User: The target is the uncharacterized isochorismatase family protein YddQ from Bacillus subtilis: MTTALLVIDIQNDYFPNGKMALTNPEKAAQNAAKLLSHFRNTGAPVFHVQHITEGNIAHFFHPNTEGVEIHESVRPLEKETVIVKHMPNSFFNTDLNGKLQEEGVKELVVCGMMSHMCIDATVRSAVEHGYVCQVVEDACATTTLQIEDKIVPAEHVHYAFMAALNGVYATVKTTEAFLK

The starting nanobody, numbered sequentially, is: DVQLVESGGGLVQPGGSLRLSCAASGFTRSIAIMGWFRQAPGKEREFIGAIIKVNGNIYYAVSEKGRFTISRDNSKNTLYLQMNSLRPEDTAVYYCAAARSSGGEYWGEENVDYWGQGTLVTVSS

The two are predicted to dock like this:
């Protein structure tokens, strides 16, 4: 069974001074970098996903900005695959599934941003495509959300989505638990 | 309910500056995002930028060239638009807008729940 790492949307706009700074993005990126080093050292496949927004009303990840670039901590190697997407689901209108099949991938280890959006959408889609998924939760980050007068702090958003994924869709682990 | 009232519009010469204000009142706890739109004569209303209340992140339209700055004061119920280096094509009615949800990476007119009545800015010599 071939297991691949999927690094989703760890991009500069999610970091301090970016247009959509998240809660504690640096710690998530450090953990993602540990996963990345592990996969590179074992020769296992790595896939990077880069989100690029389009249109005048897009607020962040604009083409040709520093904000859209993948953060230096998880910078892709030249031979590593980078999948560009325009929607939260990394499989939607991309060649991600085709690239995974070319490598014989059957299991995905998922990390990145945001926990409630691109991570959630991609994991659910991956299961529907037949992949077994692990999510490394402390290598994911998100932000505080609000609907009406209901405010949900980032930590609560994060763990609500991790708990919802755990069991039915994925095995949720910490970086430490995954690595040993 | 929420009411938005803009002020600060007026006549200004090219190259000048104006600061617009938007005071929010009523059930302002339900406001998740506030922003600015404008509508020039004969044109569609266009997005300028917005701020998300709970995290302070500020968004600007892709077409924005860096002449406008959005901010909120410490009272948390007033939104500002600082406009610098004004040009005749900036002549428009400027609208304050608010939405009850902070979700999504795109925010435009279809996401707006509350509109102000607008304030006219005329840039003319």
């Amino acid at each position: 069974m071939t297991t691949a790492l999927l690094v989703i949307d760890i991009q500069n706009d999610y970091f301090p001074n970016g247009k959509m700074a998240l809660t504690n993005p640096e710690k998530a990126a450090q953990n993602a970098a540990k996963l990345l080093s592990h996969f590179r050292n074992t020769g296992a496949p790595v896939f990077h996903v880069q989100h690029i927004t389009e249109g005048n009303i897009a607020h962040f990840f604009h083409p040709n900005t520093e904000g859209v670039e993948i953060h230096e901590s998880v910078r892709p190697l030249e031979k590593e695959t980078v999948i560009v997407k325009h929607m939260p689901n990394s499989f939607f209108n991309t060649d991600l599934n085709g690239k995974l099949q070319e490598e014989g991938v059957k299991e995905l280890v998922v990390c990145g941003m945001m926990s409630h959006m691109c991570i959630d959408a991609t994991v659910r889609s991956a299961v529907e495509h037949g992949y077994v998924c692990q999510v490394v939760e402390d290598a994911c980050a998100t932000t505080t959300l609000q609907i009406e007068d209901k405010i949900v702090p980032a930590e609560h958003v994060h763990y609500a989505f991790m708990a919802a994924l755990n069991g039915v869709y994925a095995t949720v682990k910490t970086t430490e638990a995954f690595l040993k | 309910d929420v009411q938005l009232v803009e002020s600060g519009g007026g006549l200004v010469q090219p190259g000048g500056s104006l600061r617009l204000s938007c005071a929010a009142s009523g059930f302002t706890r339900s406001i998740a995002i506030m922003g600015w739109f404008r509508q020039a004569p004969g044109k569609e209303r266009e997005f300028i930028g917005a701020i998300i209340k709970v995290n302070g992140n500020i968004y600007y339209a892709v077409s924005e060239k860096g002449r406008f700055t959005i901010s909120r004061d410490n009272s948390k119920n007033t939104l500002y638009l600082q406009m610098n280096s004004l040009r005749p094509e900036d002549t428009a009615v400027y609208y304050c807008a608010a939405a009850r949800s902070s979700g999504g990476e795109y925010w435009g007119e279809e996401n707006v729940d509350y509109w102000g009545q607008g304030t006219l800015v005329t840039v003319s010599s």

Advisor: All structures and effects on binding here are a model's plausible predictions, not measurements.

User: Binder Asn57 hydrogen-bonds to the backbone of target Ala21. Should I expect changing asparagine 57 to alanine to boost binding?

Advisor: No, expect about the same, so the starting design remains the template. Ala57 only grazes target Lys19. New links from binder Arg29 to target Asp149 and binder Tyr59 to target His59 may offset the lost bond.

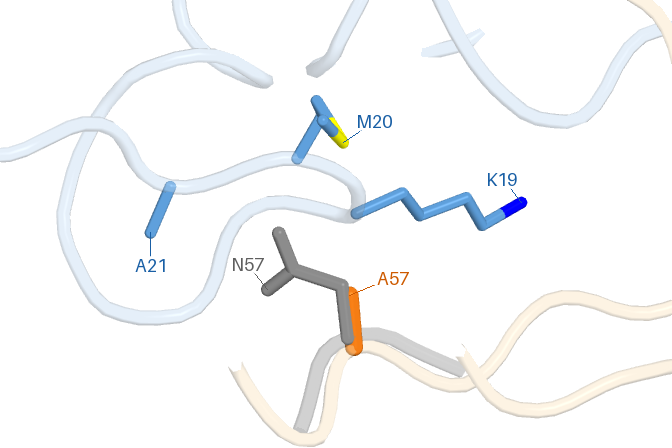
Asparagine 57 to alanine, with the old side chain gray, the new orange, and target Lys19, Met20 and Ala21 blue. Dashes in these pictures mark polar contacts in a single prediction; the discussion ignores those that don't recur across predictions.

User: Binder Ala32 rests against target Gln146, while binder Glu105 hydrogen-bonds to target His51 and His59. Can alanine 32 to glycine plus glutamate 105 to tryptophan be regarded as beneficial?

Advisor: No, the pair is predicted to be highly detrimental. The candidate has no reliable placement on the target, so contacts cannot explain the loss.

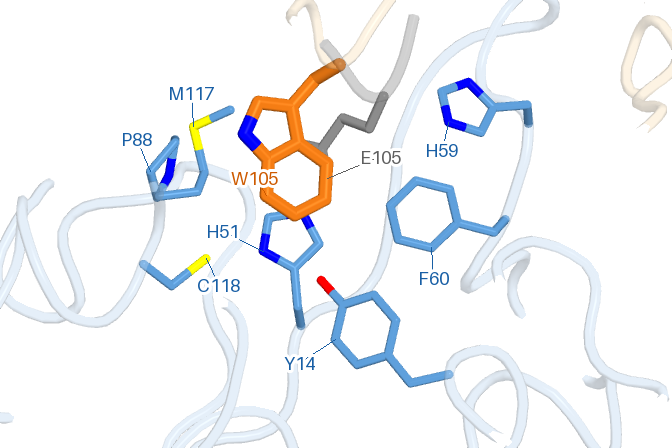
Glutamate 105 to tryptophan, near target His51, Pro88 and Met117.

User: Binder Arg29 bonds through its backbone to target Gln146. Does arginine 29 to serine, with glutamate 105 to tryptophan, make the association less stable?

Advisor: No, predicted stability is about the same, and the template stays. Ser29 keeps the backbone bond. Trp105 lies against target His51, His59, Pro88, Met117 and Cys118, perhaps trading the His51 hydrogen bond for packing of similar worth.

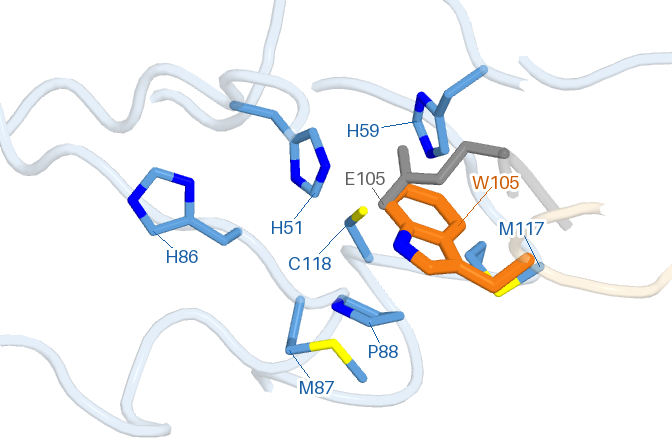
Glutamate 105 to tryptophan near target His51, Pro88 and Met117, with the old binder overlaid on the new pose.

User: Binder Ala32 touches target Gln146, while binder Lys53 and Ile58 only brush target Gln146 and Lys19, respectively. What consequence do alanine 32 to glycine, lysine 53 to valine and isoleucine 58 to threonine have?

Advisor: Predicted binding becomes much weaker, with no dependable pose. Both candidates with Gly32 fare badly, hinting that alanine's methyl supports packing or loop shape, though neither isolates it.

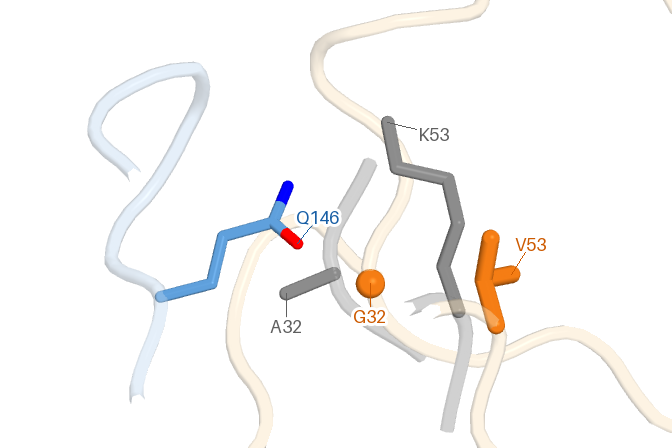
Alanine 32 to glycine and lysine 53 to valine, beside target Gln146.

User: Binder Arg29 and Ser102 hydrogen-bond to target Gln146, which binder Lys53 skims. With arginine 29 to serine, lysine 53 to threonine and serine 102 to tryptophan, is binding tightened or loosened?

Advisor: Tightened, by the look of the prediction, and all three enter the template. Positions 29 and 53 keep their contacts. Trp102 retains the backbone pairing with target Gln146 and reaches Met20 and Thr143, while binder Gly103 gains a bond to target His116. The large ring plausibly buries surface that serine cannot.

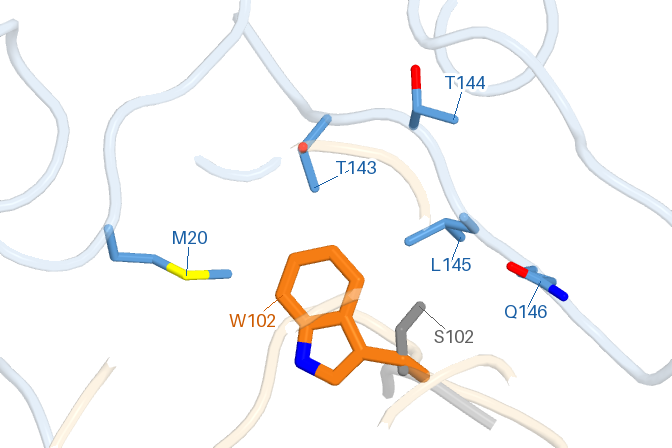
Serine 102 to tryptophan, near target Met20, Thr143 and Gln146.

User: Binder Ser29 and Ala32 contact target Gln146, and binder Ser30 meets target Glu148. Would serine 29 to arginine, serine 30 to lysine and alanine 32 to leucine give a stronger or weaker binder?

Advisor: Far weaker, as modelled, with no trustworthy pose to inspect. Leucine may be too bulky for alanine's place, but the other changes could contribute.

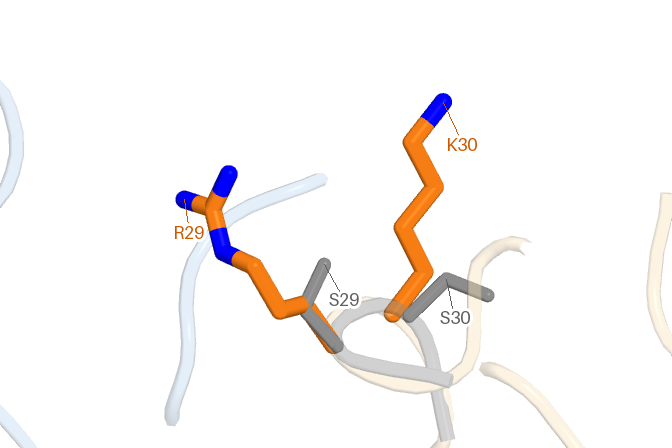
Serine 29 to arginine and serine 30 to lysine, with the old binder overlaid on the new pose.

User: Binder Ser29 bonds to target Gln146, and binder Arg100 forms a salt bridge with target Glu148. Should I expect serine 29 to histidine plus arginine 100 to asparagine to boost binding?

Advisor: No, expect a decline. Asn100 hydrogen-bonds to target Glu148 but cannot pair with its charge. His29 leans on target Asp149, which binder Phe27 no longer packs against. Either the lost bridge or the rearranged loop contacts could be responsible.

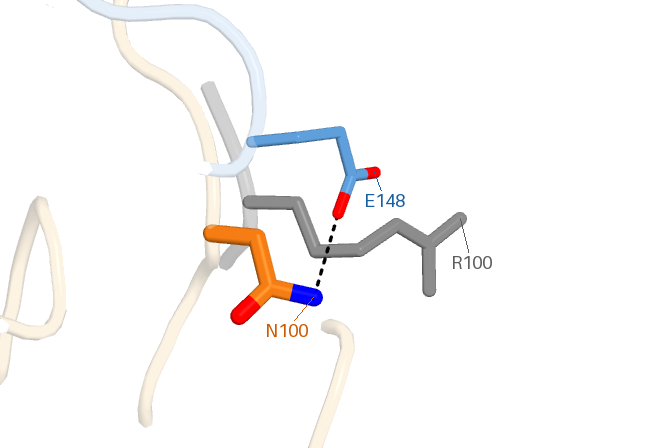
Arginine 100 to asparagine, beside target Glu148.

User: Binder Trp102 covers target Met20 and Thr143. Can tryptophan 102 to serine, alone, be regarded as beneficial?

Advisor: No, it is computed to be severely detrimental, leaving no convincing pose. This template apparently depends on the ring, suggesting that Trp102 drives the earlier gain.

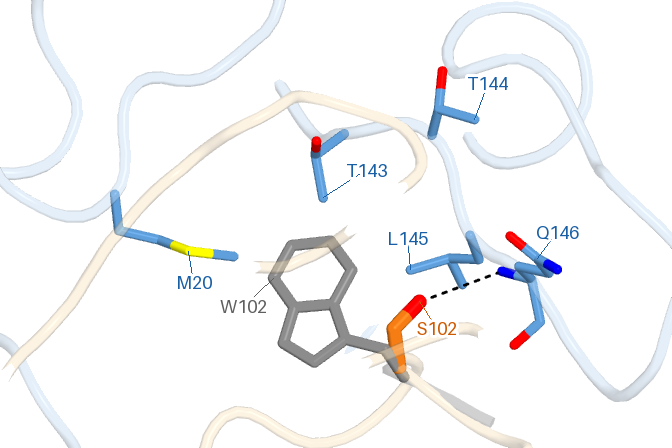
Tryptophan 102 to serine, near target Met20, Thr143 and Gln146.

User: Binder Glu105 now only grazes target Phe60 and Met117, and binder Asn111 has no lasting target contact. Do glutamate 105 to tryptophan and asparagine 111 to aspartate make the association less stable?

Advisor: No, the modelled association becomes slightly more stable, and both join the template. Trp105 settles against target His51, Pro88 and Met117, while Asp111 finds no steady partner. A ring probably suits this largely nonpolar patch, although its effect is not isolated.

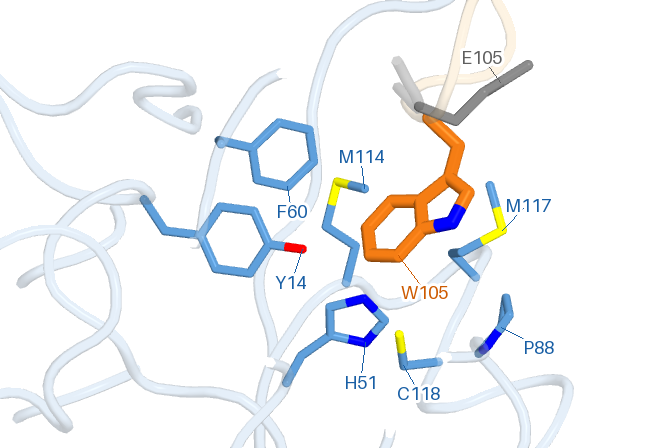
Glutamate 105 to tryptophan, among target His51, Phe60, Pro88 and Met117.

User: Binder Ala32 and Val54 touch target Gln146, Val54 also meets target Thr144 and Ile151, and binder Arg100 pairs with target Glu148. What follows from alanine 32 to glycine, valine 54 to isoleucine and arginine 100 to alanine?

Advisor: Predicted binding becomes much weaker. Gly32 and Ile54 give up packing against target Gln146, and Ala100 keeps its backbone bond to target Glu148 without the salt bridge. These losses may add up.

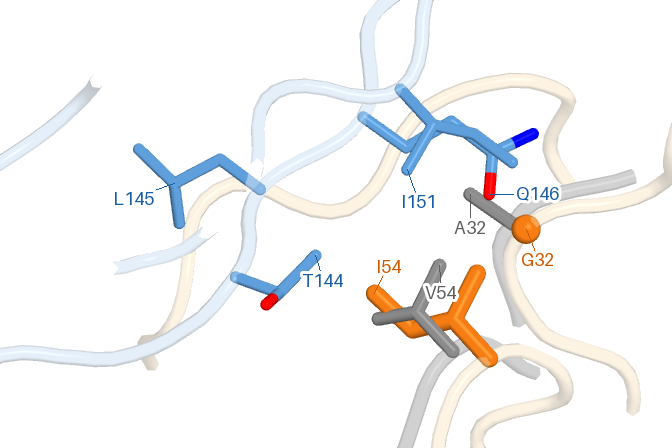
Valine 54 to isoleucine and alanine 32 to glycine, near target Thr144, Gln146 and Ile151.

User: Binder Thr53 skims target Gln146, binder Trp102 covers target Met20, and binder Trp105 meets target His51, Pro88 and Met117. With threonine 53 to arginine, tryptophan 102 to serine and tryptophan 105 to phenylalanine, is binding tightened or loosened?

Advisor: Seemingly neither, in the prediction, so the template stays. Arg53 and Ser102 hardly reach the target, but Phe105 adds target Thr53, Phe60, Phe61 and Cys118, plus a backbone bond to His59. That broader fit may compensate for losing Trp102.

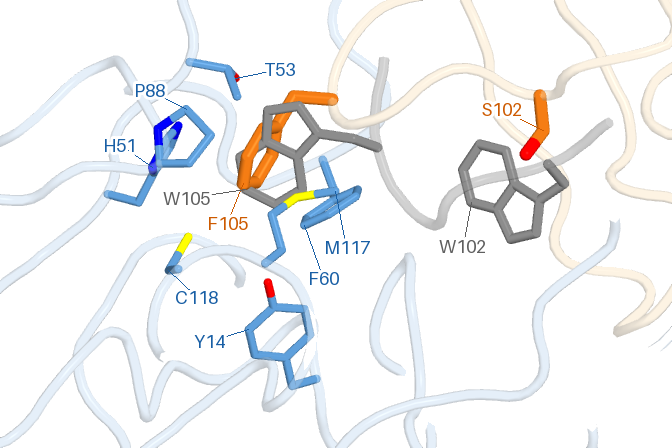
Tryptophan 105 to phenylalanine and tryptophan 102 to serine, with target His51, Phe60 and Met117.

User: Binder Tyr106 hydrogen-bonds to target His51 and rests on target Thr53. Would you call the result of tyrosine 106 to lysine stronger or weaker?

Advisor: Weaker, as predicted. Lys106 contacts target Ile57 and His59 instead. A flexible, charged chain seems a poor substitute for tyrosine's flat ring and hydroxyl.

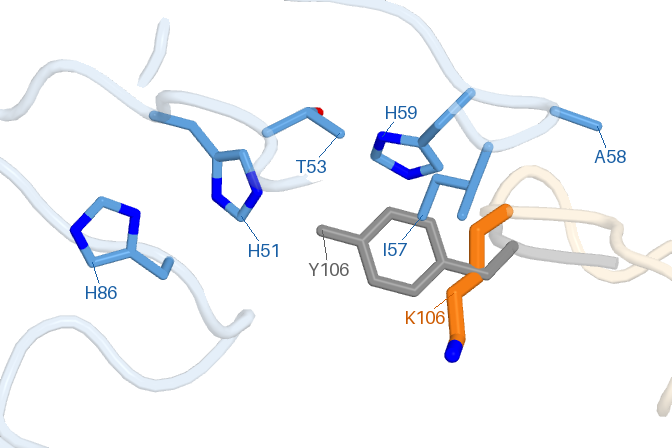
Tyrosine 106 to lysine, near target His51, Thr53, Ile57 and His59.

User: Binder Ile33 makes no consistent target contact. Should I expect isoleucine 33 to valine to boost binding?

Advisor: Yes, a boost is predicted, and this candidate becomes the template. Val33 has no steady contact either, though binder Val62 regains a backbone pairing with target Asn56. Direct contacts do not explain the gain; the smaller side chain might ease packing within the binder.

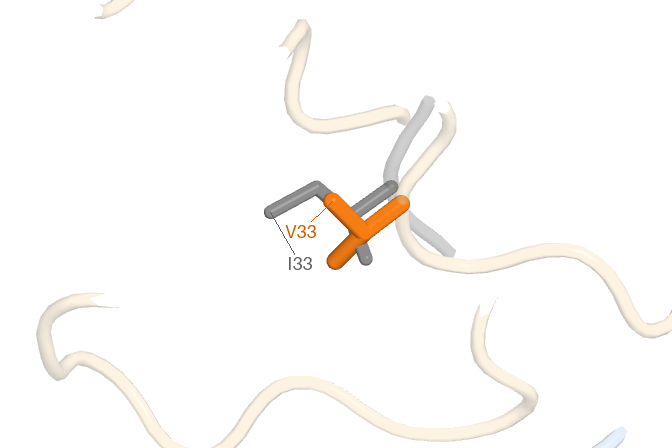
Isoleucine 33 to valine, with no target residue close enough to draw.

User: Binder Ser29 bonds to target Gln146, binder Trp102 covers target Met20 and Thr143, and binder Trp105 touches target His51, Phe60, Pro88, Met114 and Met117. Can serine 29 to arginine, tryptophan 102 to serine and tryptophan 105 to methionine be regarded as beneficial?

Advisor: No, they are predicted to be detrimental. Arg29 gains a salt bridge with target Asp149, but Ser102 keeps only its backbone bond, and Met105 loses target Pro88 and Met114 while gaining other neighbors. The additions apparently cannot replace two aromatic rings.

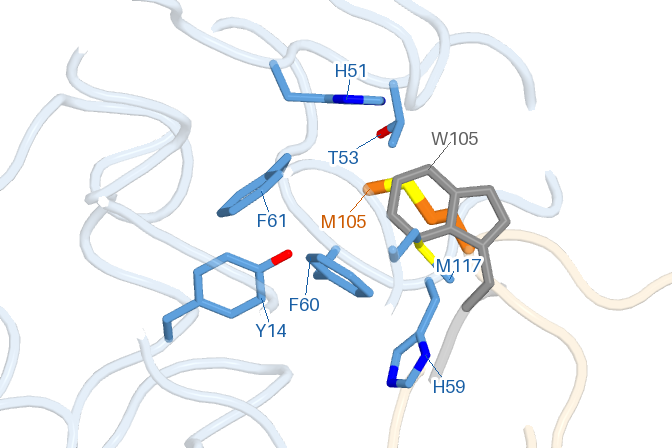
Tryptophan 105 to methionine, near target His51, Phe60, Phe61 and Met117.

User: Which candidate comes out best overall?

Advisor: The template carrying Ser29, Val33, Thr53, Trp102, Trp105 and Asp111, predicted to bind far better than the start: DVQLVESGGGLVQPGGSLRLSCAASGFTSSIAVMGWFRQAPGKEREFIGAIITVNGNIYYAVSEKGRFTISRDNSKNTLYLQMNSLRPEDTAVYYCAAARSWGGWYWGEEDVDYWGQGTLVTVSS

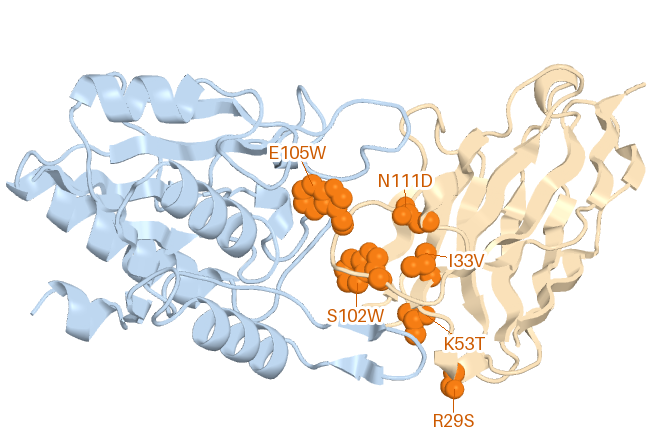
The final complex, with the target pale blue, the binder pale orange and side chains that differ from the start as orange spheres.

User: What does this target want from a binder?

Advisor: The predictions favor backbone hydrogen bonds from binder positions 29, 31 and 102 to target Gln146, and a positive side chain at binder position 100 facing target Glu148. They also favor aromatic residues in the binder's long third loop: Trp102 over target Met20 and Thr143, Tyr106 against target Thr53 and, more modestly, tryptophan or perhaps phenylalanine at 105 beside target Pro88 and Met117. The binder's framework adds Val62 and Ser63 against target Asn56, though neither is varied, and valine is preferred to isoleucine at binder position 33.

They disfavor lysine at binder position 106 and removing Trp102 without compensation. Replacing binder Ala32 with glycine or leucine, or neutralizing Arg100, also looks best avoided, although that evidence comes only from combined changes.